The binding site on this bacterial VOC family protein posed a mixed chemical problem: its exposed strands carried aromatic and aliphatic side chains interspersed with charged ones. A helical minibinder of 74 residues had to accommodate both kinds. All structures here were predicted, and every verdict on binding came from computation on those models, not from measurement.

Target sequence: MSALTQGTHHIGLTVSMLEESTAFFTQILGWKEVFRKPSYPAVFVSDGSIMLTLWQVKSNHRMEFDRRSNVGLHHLALGVANEETLQQIHQKIADSGLRIEFPPEDVGDGPSKHMMCYEPSGIRVEFLCKGN

Starting binder: SLNMSPAEWLDMLTRAYPIFQKYEDNNLKPSDLPEDDQKLVLAILKEILLYAGGDEVADFVREEIKKFKKALGQ

Folding the sequences together gives this model.
């Protein structure tokens, strides 16, 4: 039996710093903002391949992102076309002052490469390219 | 929406979004927009509904769809 689903339609993320998280996708990664509902507030962003929906956390008793202690997202991995793009993303994130867990390095013995950072709301984000 | 390339899909969303922002920011009625803009906004609202997660944003989008359908005689 083949899989009953056809991949990821979208992902909803609760974020603590909505405008800064939006700018991470639009200003650093070149995604487009395609919708917002200011009263929630929420913002939808896309690179054309996937939509992420970003939702401002509403509670003062919020849990910070913590892959080790919170059930939920461990990381979000975004595919990038090649090593040159990965190096460009790394430079832009470094210039922005956002936390980088590790810069571009081989996945195992390669040829795939990846890097890991944290977007402004603290969600762990990976960028991965298959090898050249 | 289902019969679009990813590039066409994103282009439709990005063309419609400034129109919808202006409509919202100025408290317009759908009939205040040119008919072609009404059609484009209706198309994007139907698409956005798929992503709204079944809560208050989805309720808002459903109500806007009704308003635009009424203006277009649908």
């Amino acid at each position: 039996m083949s899989a009953l689903t056809q991949g990821t339609h979208h992902i909803g993320l609760t974020v603590s710093m909505l405008e800064e998280s939006t700018a991470f996708f639009t200003q650093i990664l070149g995604w487009k903002e395609v919708f917002r509902k200011p009263s929630y507030p929420a913002v939808f962003v896309s690179d054309g391949s996937i939509m992420l929906t970003l939702w401002q956390v509403k509670s003062n008793h919020r849990m910070e992102f913590d892959r080790r202690s919170n059930v939920g997202l461990h990381h979000l991995a975004l595919g990038v076309a090649n090593e040159e793009t990965l190096q460009q993303i790394h430079q832009k994130i470094a210039d922005s002052g956002l936390r980088i867990e590790f810069p571009p390095e081989d996945v195992g013995d390669g040829p795939s490469k990846h890097m890991m950072c944290y977007e402004p709301s603290g969600i762990r984000v990976e960028f991965l390219c298959k090898g050249n | 929406s289902l019969n679009m390339s990813p590039a066409e899909w994103l282009d439709m969303l990005t063309r419609a979004y400034p129109i919808f922002q202006k409509y919202e920011d100025n408290n317009l009625k759908p009939s205040d927009l040119p008919e072609d803009d009404q059609k484009l906004v209706l198309a994007i609202l139907k698409e956005i509904l798929l992503y709204a997660g079944g809560d208050e944003v989805a309720d808002f989008v459903r109500e806007e769809i009704k308003k635009f359908k009424k203006a277009l005689g649908q």

Each step swapped binder residues in the parent sequence, meaning the best design up to that point.

## Step 1: Y51M

Binder Y51, in helix 2, lay against target H9, H10, F44 and M51. The predicted effect of Y51M on binding, judged against the parent sequence, was a reduction. The methionine lost target H9, suggesting that a broad ring covered this patch better.

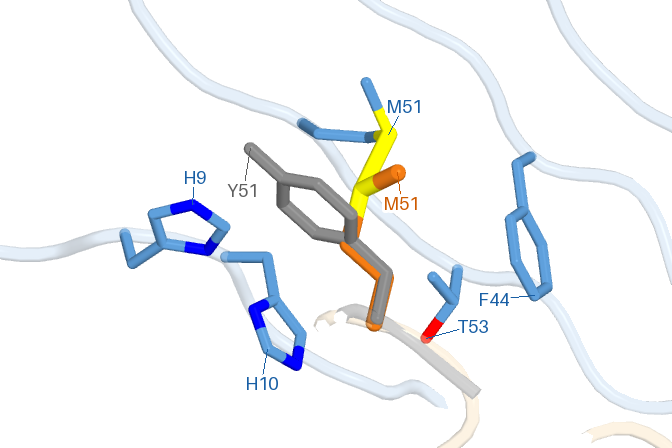
Y51M beside target H9, H10, F44 and M51, with the old side chain gray, the new one orange and target residues blue. Only one of the repeated predictions is pictured each time, with dashes for its possible hydrogen bonds; the discussion ignores those that don't recur across predictions.

## Step 2: I48E

I48, in helix 2, rested on target F35 and F44. I48E was flagged for lower predicted affinity. The binder shifted, and the glutamate formed a salt bridge to target K37 and a hydrogen bond to Y40 but left F44. These polar bonds apparently could not replace hydrophobic packing.

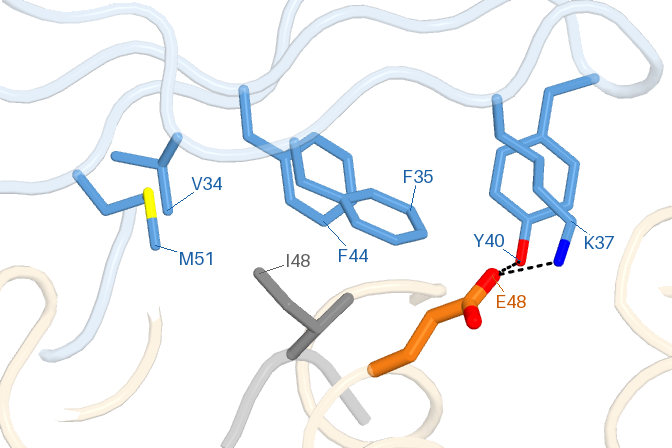
I48E with target F35, K37, Y40 and F44.

## Step 3: A52I

A52, in the loop after helix 2, only grazed target F44 and W55. Modelled affinity following A52I decreased relative to the parent sequence. No reliable binding arrangement emerged; the branched side chain may have fitted poorly among its neighbours at this stage.

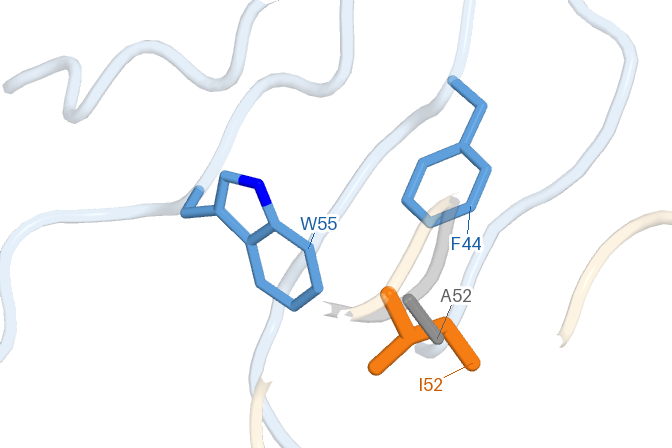
A52I near target F44 and W55.

## Step 4: L50K

L50, in helix 2, made marginal contact with target H9 and H10. The computed effect of L50K was an improvement, and the swap was carried forward. The lysine was equally peripheral, so contacts did not explain the gain.

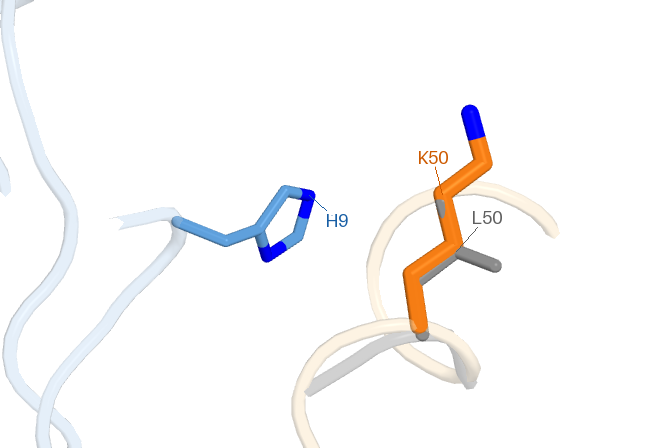
L50K near target H9.

## Step 5: I48E

I48E was tried on the new parent sequence, again replacing the isoleucine at target F35 and F44. Predicted affinity was marked sharply down. The variant could not be placed with confidence, consistent with charge being unwelcome against these rings.

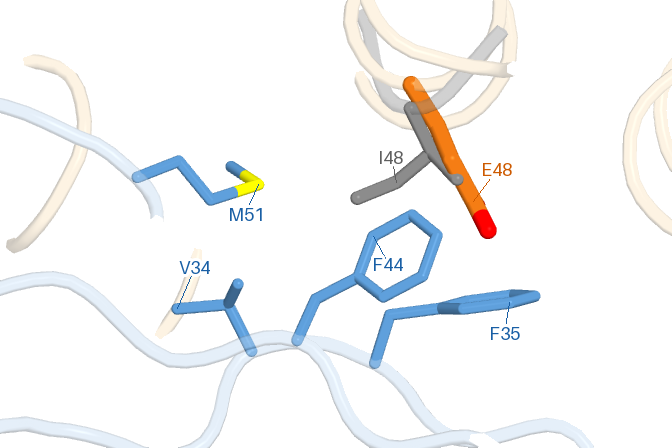
I48E, overlaid on the earlier pose, with target V34, F35, F44 and M51.

## Step 6: L13I+E56D

L13 in helix 1 contacted target V34, while E56 in helix 3 touched target Y40 and paired with K58. Following L13I+E56D, expected affinity fell steeply. The model gave no dependable pose. Both swaps preserved chemical class but altered shape or reach, and either could have been responsible.

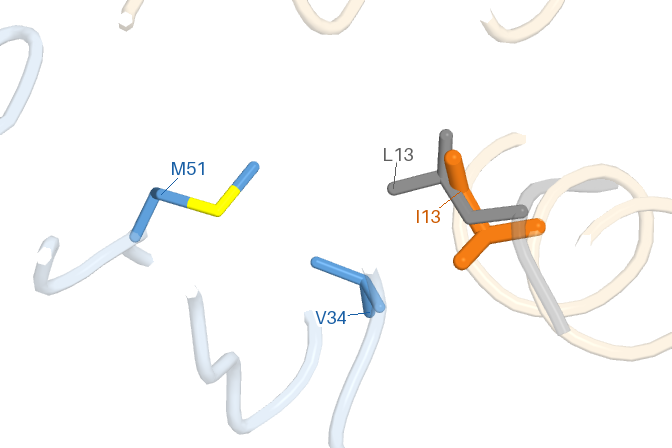
L13I with target V34 and M51.

## Step 7: Y17H

Y17, in helix 1, hydrogen-bonded to target E33 and lay along E33, V34 and F35. The effect of Y17H was a predicted improvement, and it joined the parent sequence. Histidine kept those interactions and added target R36, although binder T14 eased away from target K32. The compact polar ring may have suited this strand better.

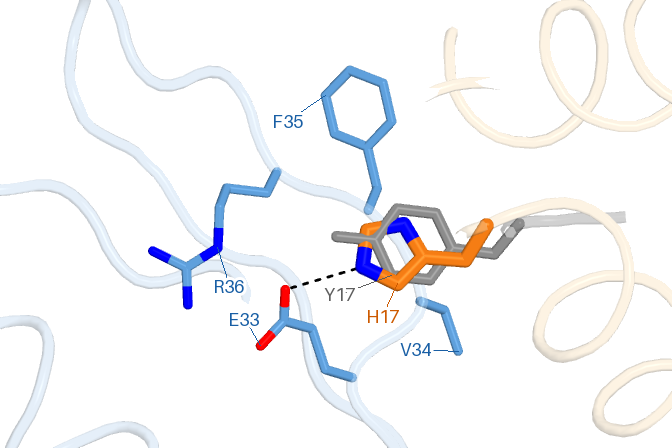
Y17H with target E33, V34, F35 and R36.

## Step 8: V61A

V61, in helix 3, lightly brushed target F35. V61A registered a drop in computed affinity. Alanine had no consistent contact with the target; the valine may have supported the surrounding hydrophobic packing.

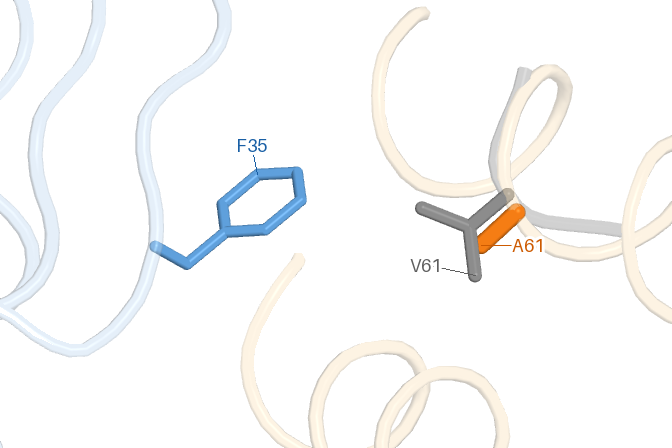
V61A near target F35.

## Step 9: H17N

H17 spanned target E33 through R36 and hydrogen-bonded to E33. Predicted affinity after H17N decreased greatly. Asparagine retained only target V34, implying that hydrogen-bonding ability was insufficient without a ring's reach and surface.

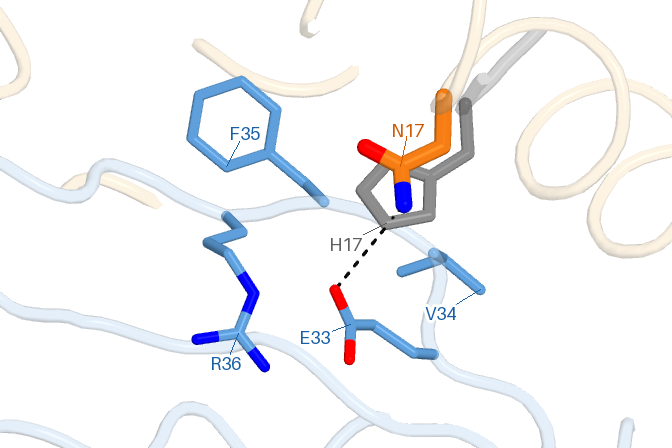
H17N with target E33, V34, F35 and R36.

## Step 10: A52M+V57L

A52 sat at the fringe of target F44 and W55, and V57 in helix 3 contacted target F35, K37, Y40 and W55. The modelled effect of A52M+V57L was an improvement, and both were retained. M52 reached target F35 and F44, while L57 gave up F35. Binder D55 gained target W55 and a hydrogen bond to Y40, as binder E56 lost target Y40 and K58. The larger side chains probably filled this aromatic region better, though neither was tested alone.

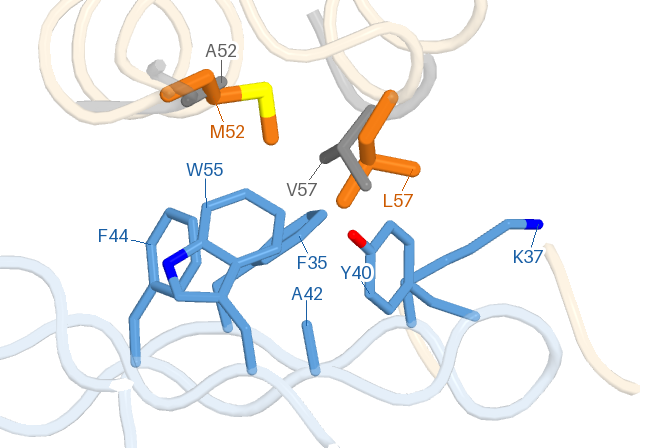
A52M+V57L with target F35, K37, Y40, F44 and W55.

## Step 11: H17Y

H17Y restored tyrosine where histidine covered target E33 through R36. Predicted affinity was flagged as lower. Tyrosine kept these contacts and even added a hydrogen bond to the R36 backbone, while binder L10 lost target S46. The local contacts did not explain the preference for histidine, but it agreed with step 7.

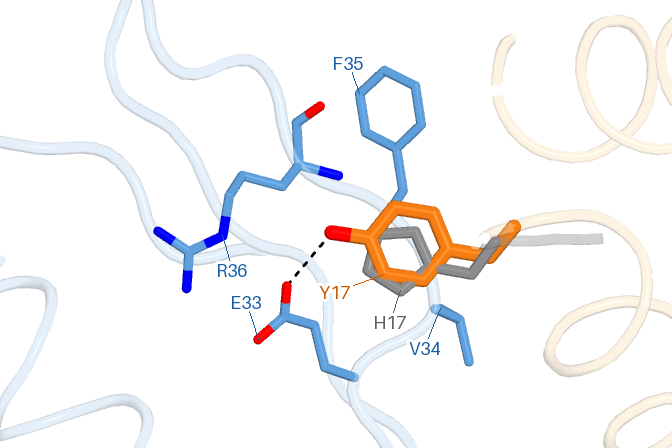
H17Y with target E33, V34, F35 and R36.

## Step 12: H17E+F60W

H17 was bonded to target E33, and F60 in helix 3 leaned on target K37. Computed affinity following H17E+F60W decreased sharply. W60 still met K37, but E17 disengaged, and binder W9 and L10 lost contacts around target G48. Repulsion from target E33 was plausible, although the swaps were not separated.

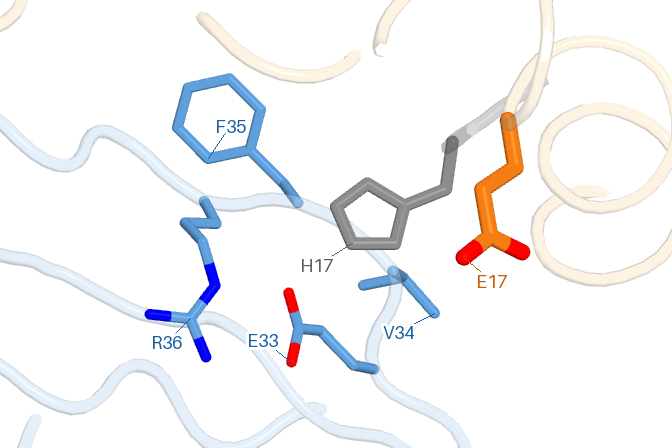
H17E with target E33, V34, F35 and R36.

## Step 13: W9F+F60W

W9, in helix 1, covered target S46, G48 and M51, while F60 met target K37. The predicted effect of W9F+F60W was a large reduction. F9 reached only M51, W60 stayed at K37, and binder H17 lost target E33 and F35. The smaller ring may have loosened helix 1, but F60W, shared with step 12, could also have contributed.

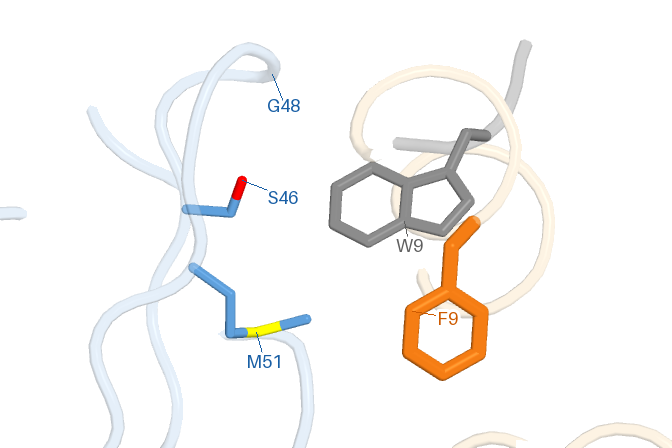
W9F with target S46, G48 and M51.

## Step 14: P6A+M52I

P6, in helix 1, skimmed target G48, and M52 lay on target F35 and F44. P6A+M52I left predicted affinity about level, and the parent sequence stood. A6 remained peripheral, I52 kept only F44, and binder L57 lost target Y40. Given step 3, tolerance of isoleucine at position 52 seemed to depend on the surrounding sequence.

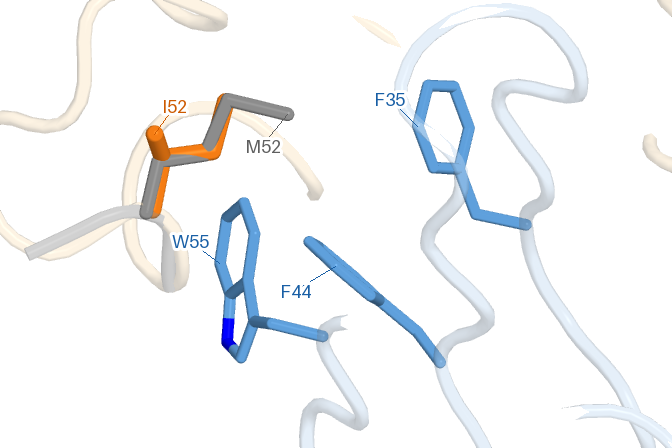
M52I with target F35, F44 and W55.

## Step 15: L10T+L57D

L10, in helix 1, contacted target K32, S46, D47 and G48; L57 contacted target K37, Y40 and W55. Modelled affinity after L10T+L57D dropped severely. No trustworthy complex was obtained. Shorter, polar residues probably undermined hydrophobic packing, though the loss could not be apportioned between them.

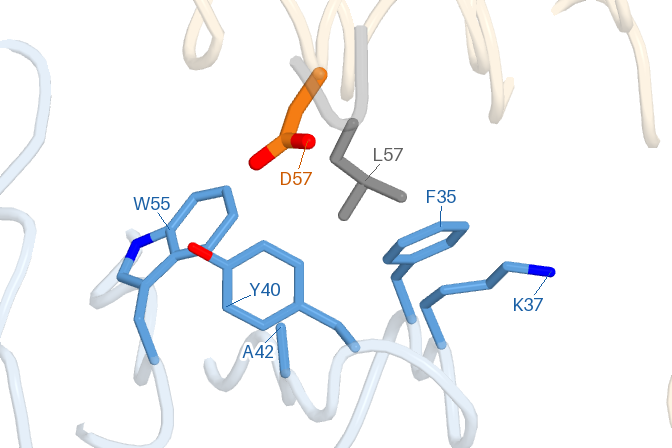
L57D, overlaid on the earlier pose, with target K37, Y40 and W55.

## Step 16: T14E+Y51A

T14, in helix 1, was loosely adjacent to target K32 and V34, and Y51 occupied the patch around target H9, H10 and F44. The computed effect of T14E+Y51A was a large reduction. E14 formed a salt bridge with K32, but A51 lost H9, and binder H17 lost target V34 and F35. Removing the tyrosine ring was a likely contributor, in line with step 1.

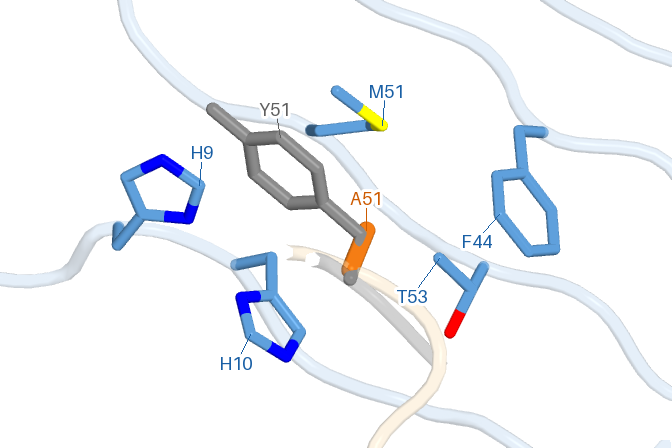
Y51A with target H9, H10, F44 and M51.

## Step 17: T14V

T14V replaced the threonine bordering target K32 and V34. Predicted affinity read as essentially flat, and the swap was not adopted at this step. Valine settled against K32 while binder L10 lost target S46, perhaps an even trade.

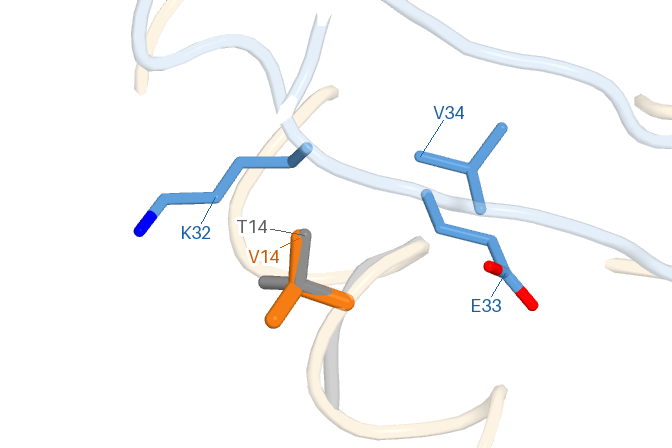
T14V with target K32, E33 and V34.

## Step 18: T14V+K69E

T14 again lay at the margin of target K32 and V34, while K69 in helix 3 had no persistent target contact. Expected affinity following T14V+K69E increased, and both swaps were kept. V14 contacted K32, binder E56 gained a hydrogen bond to target Y40, and E69 stayed off the interface. Since T14V alone was neutral, the gain apparently required K69E, perhaps through overall charge or helix stability.

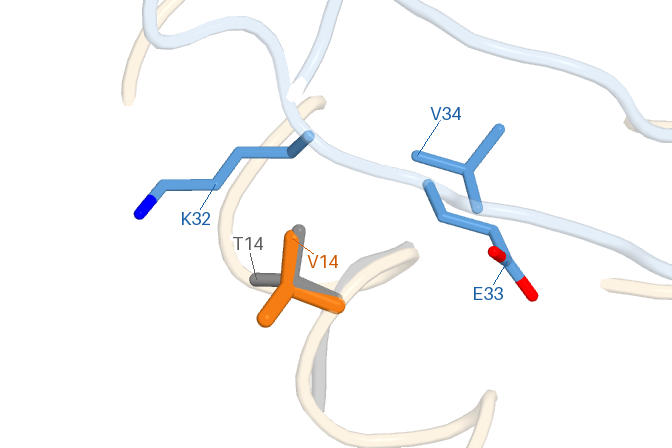
T14V, from the paired swap, with target K32, E33 and V34.

## Step 19: L10F+D55F

L10 contacted target K32 and G48, and loop residue D55 hydrogen-bonded to target Y40 and touched W55. The predicted effect of L10F+D55F was a large reduction. F10 added target S46 and D47, but F55 made no lasting contact, and binder H17, E24 and E56 lost links to target R36, K37 and Y40, respectively. Either the missing polar bond or the added bulk may have unsettled the interface.

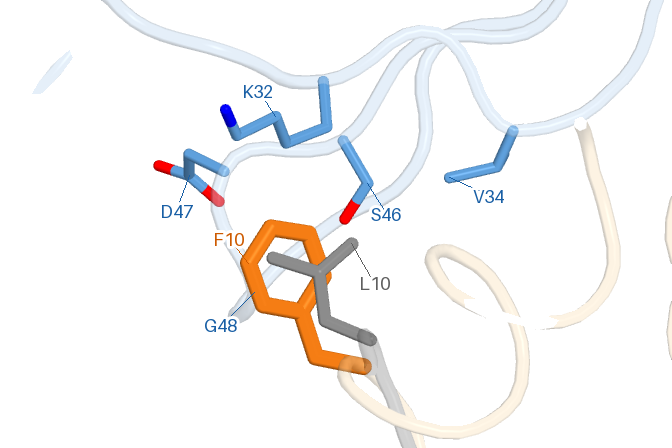
L10F with target K32, S46, D47 and G48.

## What the target wanted

The best design came from step 18 and carried T14V+Y17H+L50K+A52M+V57L+K69E. It had a confidently modelled interface and was predicted to bind far better than the starting binder.

Final binder: SLNMSPAEWLDMLVRAHPIFQKYEDNNLKPSDLPEDDQKLVLAILKEILKYMGGDELADFVREEIKKFEKALGQ

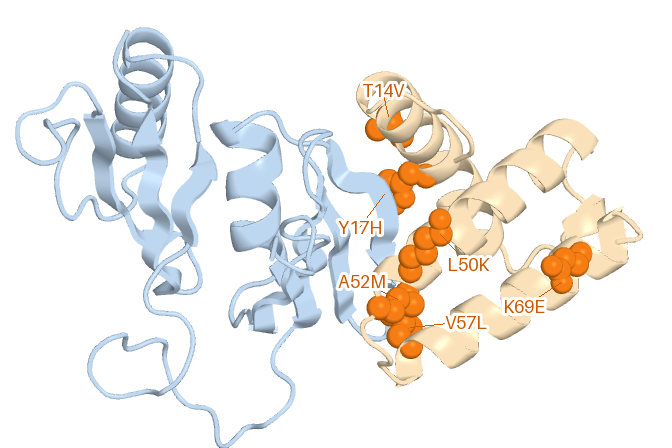
The final complex, with the target pale blue, the binder pale orange and side chains that differ from the start as orange spheres.

The predictions favored hydrophobic side chains at binder positions 48, 52 and 57, covering target F35, F44, Y40 and W55, with tyrosine at 51 beside target H9 and H10 and valine over alanine at 61. On helix 1, they favored histidine at 17, bonded to target E33, with tyrosine second. Binder W9, L10, L13, F20 and F60 supplied further nonpolar contact, though none was varied alone. Polar links from binder Q21 to the target R36 backbone, E24 to target K37, and D55 and E56 to target Y40 completed the interface. Charged residues were favored at the peripheral positions 50 and 69.

The models argued against charge at 48, ringless residues at 17 and 51, and, less certainly, polar replacements for the leucines at 10 and 57 or tryptophan at 60. New salt bridges did not rescue predicted binding when hydrophobic or aromatic packing was given up.